Interviewer: How does a minibinder grip Elongin-B, at a site where a strand's backbone needs hydrogen-bond partners and oily side chains need cover from water?

The target is QDVFLMIRRHKTTIFTDAKESSTVFELKRIVEGILKRPPEEQRLYKDDQLLEDAKTLGECGFTSQTARPQAPATVGLAFRADDTFEALRIEPFSSPPELPDVMKPQDSGSSANEQAVQ

The starting binder is QEDDRIYTIVRRGDDVRFYRFDYDEGEFVEIDESELDAELSYPNNDNPISVVVIVDDGSDDPDQAAEEAFSKMAEFLEEKYGVPILPFARLQ

This is the structural model for those sequences.
Amino acid sequence: QDVFLMIRRHKTTIFTDAKESSTVFELKRIVEGILKRPPEEQRLYKDDQLLEDAKTLGECGFTSQTARPQAPATVGLAFRADDTFEALRIEPFSSPPELPDVMKPQDSGSSANEQAVQ
Amino acid sequence: QEDDRIYTIVRRGDDVRFYRFDYDEGEFVEIDESELDAELSYPNNDNPISVVVIVDDGSDDPDQAAEEAFSKMAEFLEEKYGVPILPFARLQ
């Protein structure tokens, strides 16, 4: 079963999917590939609960029913600075401005941007 | 018009490509990894940064799998950011 996640730290959000059977450590490897910090410098959280490397995402409470594409679950991320981990801090998302229709990408047909035929 | 900085990383086996959403074009444009690394390392950005990861390994049709994964995430990103995130150019 796939779970859809937002891994969030400060103003950075990583959107990714993972298997419910994947471990917390494996998720840290994804973070390492993007943010260039090794797993030993990372802490991952569900809400305020620190997650253990060997547990699966499912064991941590991330399920395909609660971590859906249209409502991804949040995984908090904190890094080690020098010898101590920073406190978990996640900035809120920006409020998007209301766009005039003329400034949006024109939807001239729903299939034009979603055409997948190759 | 730009509120957030949106990047996409597409991995197909050993081929990893990096993209930034260009609000003027309404499309993702390919960038070097160093541009993303600089963005992620520079703390003075007033806007949030979002990175969308698409991994397309083992699919019989990897282009379709990548587009489908992005489309699922694009609905959430549109609701969250209030701007249609439509991948006009296909990832190649």

Designer: It pairs a strand with the target's and sets a helix alongside. Every structure and binding outcome here is predicted, not measured. Residues are the binder's unless labelled as the target's.

Interviewer: Q1 has no steady contact. Does Q1L retain less affinity than the starting design?

Designer: No, its predicted affinity is about the same, so the parent sequence stays. The pose shifts and L1 merely grazes target S95, apparently adding little.

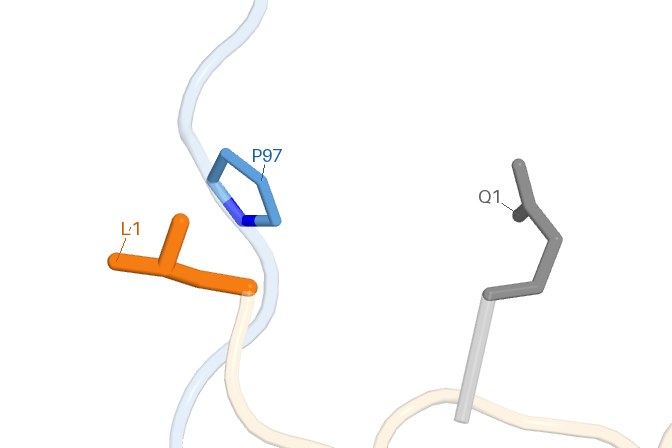
Q1L near target P97, with old side chains gray, new ones orange and target residues blue. Each close-up shows one of several predicted models, with close polar atoms joined by dashes; the text follows the consensus of the predictions, so the two can differ.

Interviewer: In E2S+D46N+K72R, E2 has no steady partner, D46 hydrogen-bonds through backbone to target K11, and K72 rests on target P69. I claim it binds better. Agree?

Designer: The prediction agrees, and it becomes the parent sequence. All three positions keep their roles, so contacts don't explain the gain.

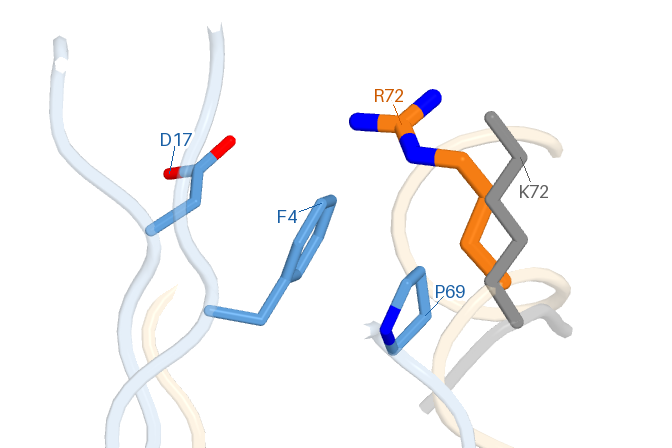
K72R with target F4, D17 and P69.

Interviewer: Q1L+R72I+F76W changes the free end, R72 on target P69, and F76 on target M6, F15 and P72. Does it bind less well?

Designer: Yes, far less well in the prediction, with no reliable placement on the target. Tryptophan may crowd the site, but the edits can't be separated.

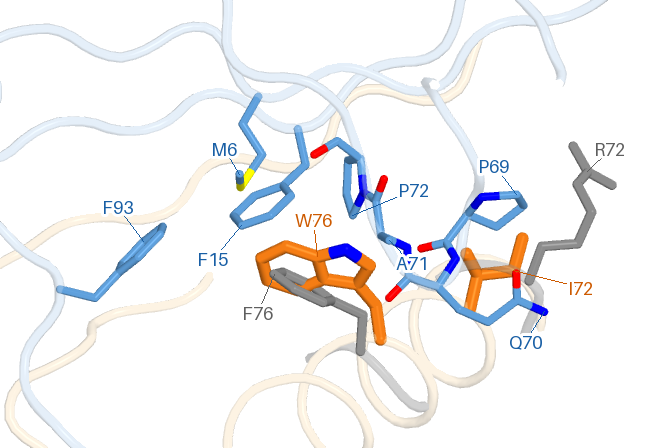
F76W and R72I with target M6, F15, P69 and P72.

Interviewer: N47 and P48 brush target K11, P48 also brushes target S94, and S50 lies on target F15. What should N47S+P48D+S50I do to binding?

Designer: Probably strengthen it, so all three carry forward. D48 hydrogen-bonds to target S94, including its backbone, and I50 offers target F15 an oilier surface. Either could contribute.

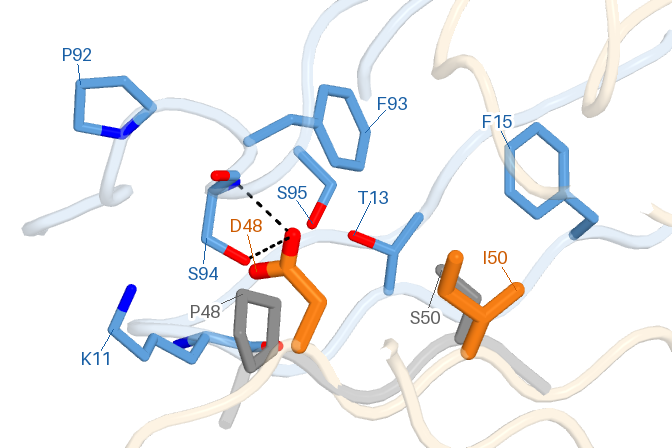
P48D and S50I with target F15, F93 and S94.

Interviewer: L40D+D48G+I50S alters those same two contacts, plus L40 against target I34. Does it retain less affinity?

Designer: Yes, far less is predicted, and no dependable pose emerges. Removing hydrogen bonds and two hydrophobic side chains together is plausibly too much.

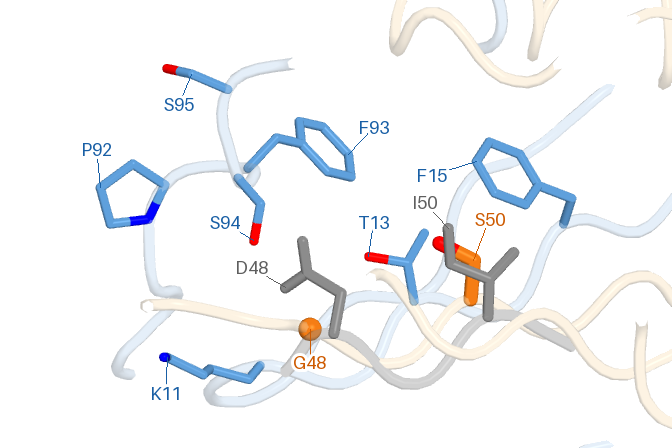
D48G and I50S with target F15, F93 and S94.

Interviewer: F76 now leans on target F15, and K80 has no steady contact. Would you agree that F76E+K80F binds better?

Designer: No, it's computed to be about equal and isn't kept. E76 skims target P69, and F80 skims target Q70 and F93. One ring may offset the other's loss, or neither matters much.

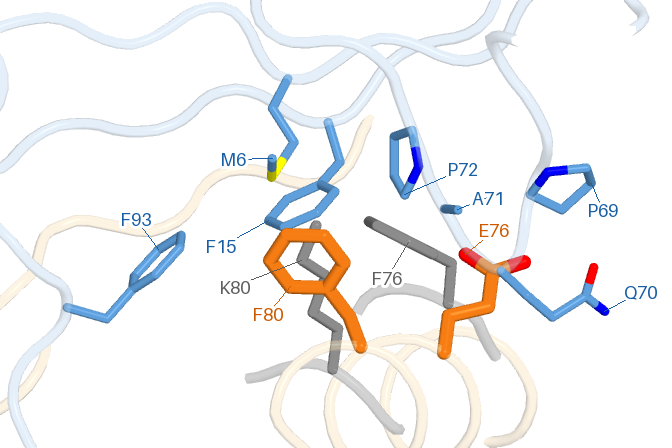
F76E and K80F with target F15, P69, Q70 and F93.

Interviewer: V52 sits against target F15, while A89 lacks a target partner. Does V52I+A89L bind less well?

Designer: No, it's predicted to bind better and becomes the parent sequence. I52 only grazes target F15 and L89 makes no contact, but M73 gains target F4 and P69. The benefit may come indirectly from resettling the helix.

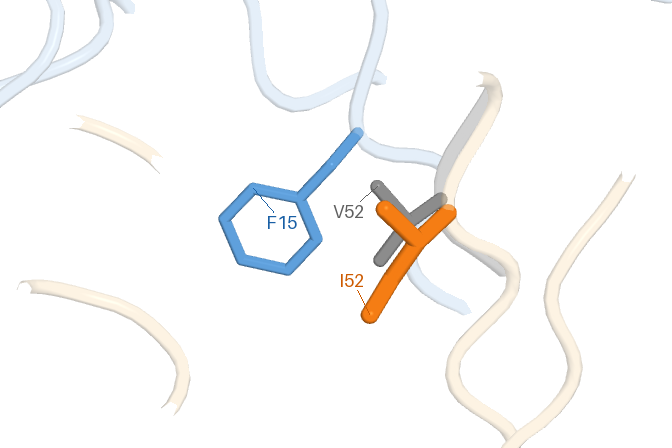
V52I with target F15.

Interviewer: A69 touches target F4. What do you expect from A69D?

Designer: Stronger predicted binding, and it carries forward. D69 keeps target F4 and also reaches target P69. This lone edit earns the credit, perhaps through extra reach, since no salt bridge appears.

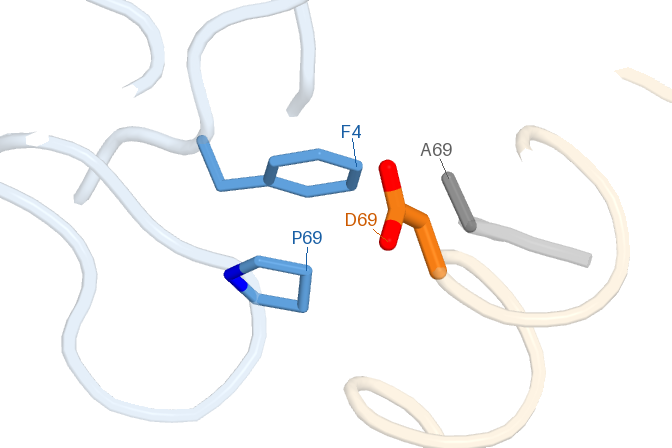
A69D with target F4 and P69.

Interviewer: V51 pairs with the backbone of target T13 and F15 and touches target I14 and I34. S41 and S71 have no target partners. Does S41L+V51A+S71R retain less affinity?

Designer: Yes, less is predicted, so it's dropped. A51 keeps the pairing but loses target I34, a possible cause, while L41 and R71 add no contacts.

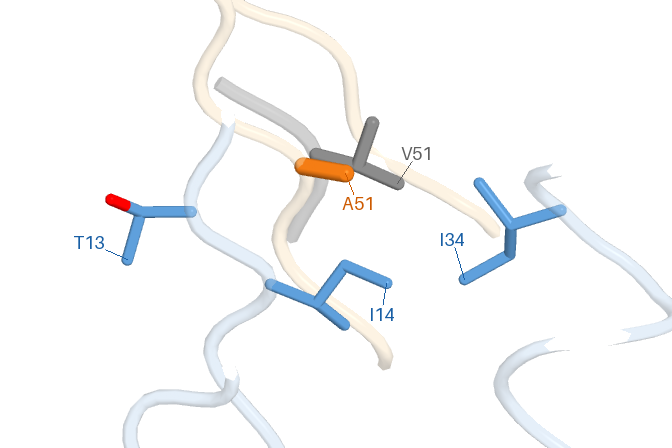
V51A with target T13, I14 and I34.

Interviewer: Neither D3 nor F70 contacts the target steadily. Suppose I call D3R+F70M the better binder?

Designer: The prediction agrees, making it the parent sequence. R3 stays free and M70 just brushes target F4 and D17, too little to explain the gain.

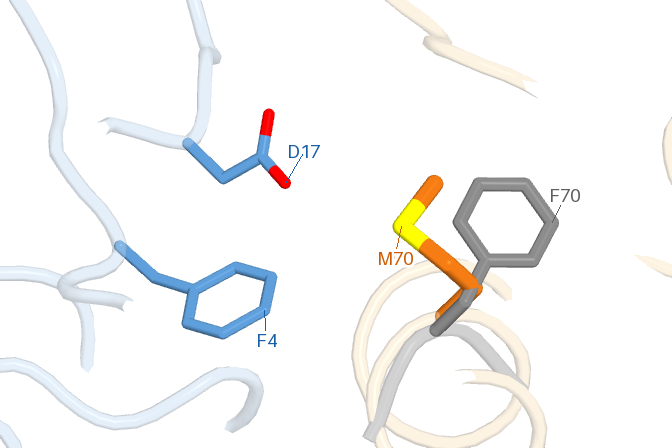
F70M with target F4 and D17.

Interviewer: D4 skims target S94, L40 skims target I34 and L35, and D69 meets target F4 and P69. Does D4Q+L40G+D69E bind less well?

Designer: Yes, far less well as modelled. The pose moves, G40 loses contact, E69 loses target F4, and D37's salt bridge to target K36 breaks. Glycine may loosen its helix, or glutamate may fit poorly.

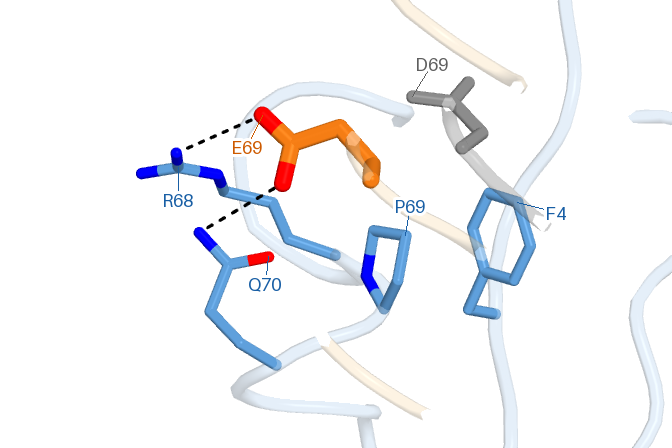
D69E with target F4, R68, P69 and Q70.

Interviewer: Q1 is free, D48 bonds to target S94, and V53 pairs with target F15 and touches target T16. What should Q1L+D48I+V53T do?

Designer: Probably weaken binding greatly. I48 takes over I49's backbone bonds to target K11 and T13, and T53 loses contact. The strand seems to slip out of register, perhaps because isoleucine can't supply aspartate's hydrogen bonds.

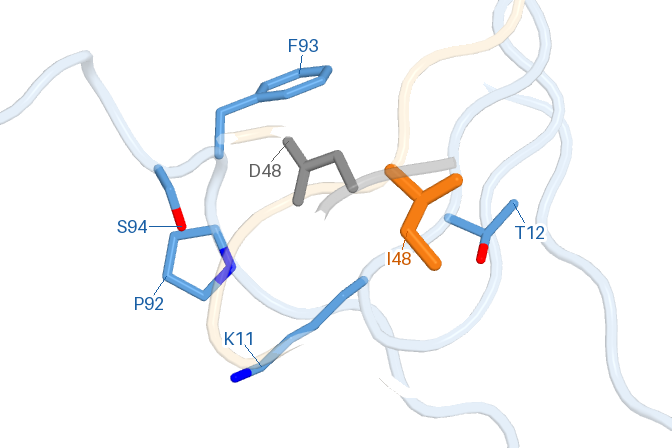
D48I with target K11, T12 and S94.

Interviewer: V51Y replaces the valine touching target I14 and I34. Does it retain less affinity?

Designer: No, about the same is predicted, and valine stays. Tyrosine keeps the pairing and adds target T12 and L35, while I49 loses target T12. There is apparently room for a ring, but no reward.

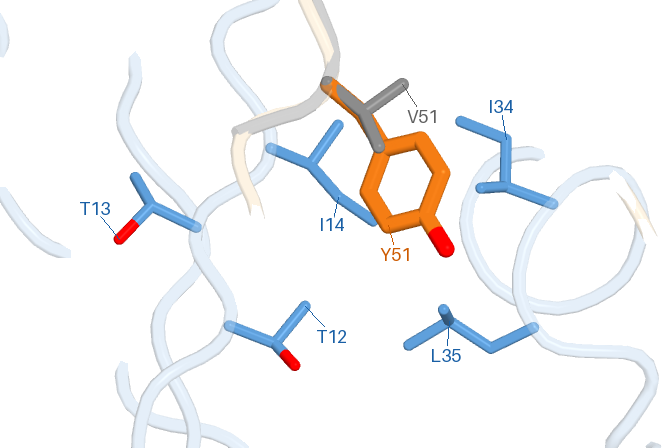
V51Y with target T12, I14, I34 and L35.

Interviewer: E33 forms a salt bridge with target K36, and I49 pairs with target K11 and T13. My claim is that E33R+I49M binds better.

Designer: I disagree; it's predicted to be far worse. R33 puts positive charge beside target K36, I50 takes over the pairing, and D48's bonds to target S94 vanish. Repulsion and a slipped strand are both plausible causes.

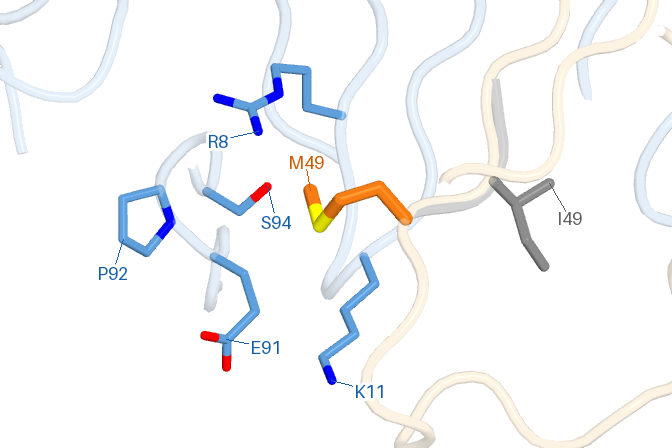
I49M with target R8, K11 and S94.

Interviewer: R72 now touches target Q70, and Y81 touches target F15. Does R72L+Y81L bind less well?

Designer: No, about as well by prediction, and the parent sequence stands. L72 meets target P69 and Q70. L81 loses target F15, but I52 and F76 reach it in a shifted pose, perhaps compensating.

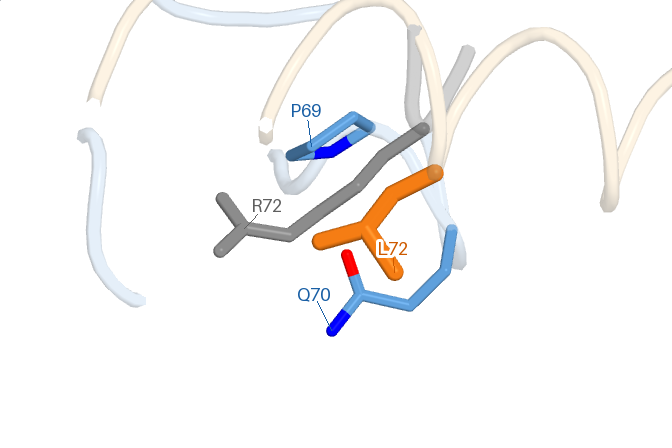
R72L with target P69 and Q70.

Interviewer: I50 covers target F15, and D69 spans target F4 and P69. What do you expect of I50S+D69A?

Designer: Much weaker predicted binding. S50 only grazes target T13 and F15, and A69 loses target P69. Alanine already fared worse than aspartate here, and reduced cover of the target's ring probably adds to the cost.

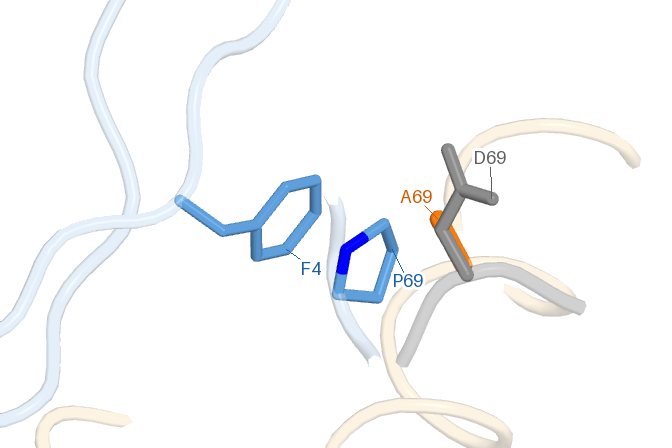
D69A with target F4 and P69.

Interviewer: I49P+D69E+L77Y changes I49's pairing position, D69 on target F4 and P69, and L77 on target F15. Does it retain less affinity?

Designer: Yes, far less is predicted. Proline has no backbone NH to donate, which likely disrupts the pairing. The pose also shifts, D48 releases target S94, E69 loses target P69 and Y77 makes no contact.

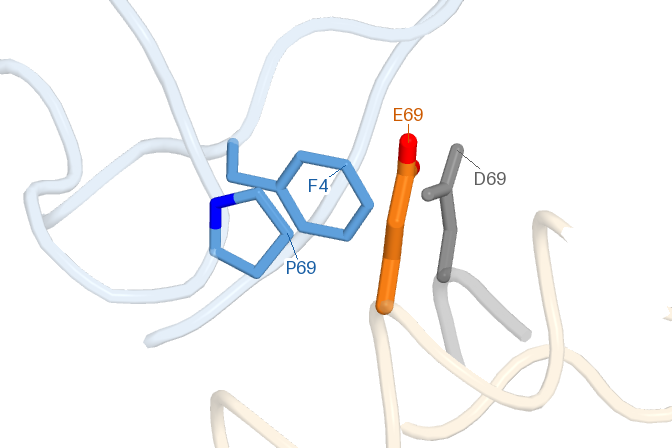
D69E with target F4 and P69.

Interviewer: Which design comes out best?

Designer: The one carrying E2S+D3R+D46N+N47S+P48D+S50I+V52I+A69D+F70M+K72R+A89L. It has a confidently modelled interface and is predicted to bind far better than the start.

Its sequence is QSRDRIYTIVRRGDDVRFYRFDYDEGEFVEIDESELDAELSYPNNNSDIIVIVIVDDGSDDPDQAAEEDMSRMAEFLEEKYGVPILPFLRLQ

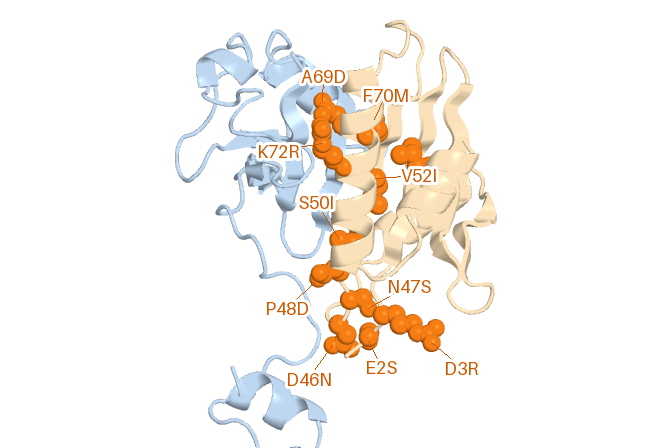
The final complex, with target pale blue, binder pale orange and changed side chains as orange spheres.

Interviewer: So what does this target want?

Designer: The predictions favor a strand held in register, with I49, V51 and V53 pairing along target K11, T13 and F15. They favor aspartate at 48 to hydrogen-bond with target S94, isoleucine at 50 over target F15, and valine or tyrosine at 51 reaching target I34. On the helices, they favor aspartate at 69 against target F4 and P69, and acids at 33 and 37 facing target K36. Positions 72, 76, 80 and 81 tolerate some substitutions.

They disfavor variants with proline in the paired strand, serine at 50, loss of D48, glutamate at 69, glycine or aspartate at 40, or positive charge beside target K36. Those edits came in groups, so their individual costs remain uncertain.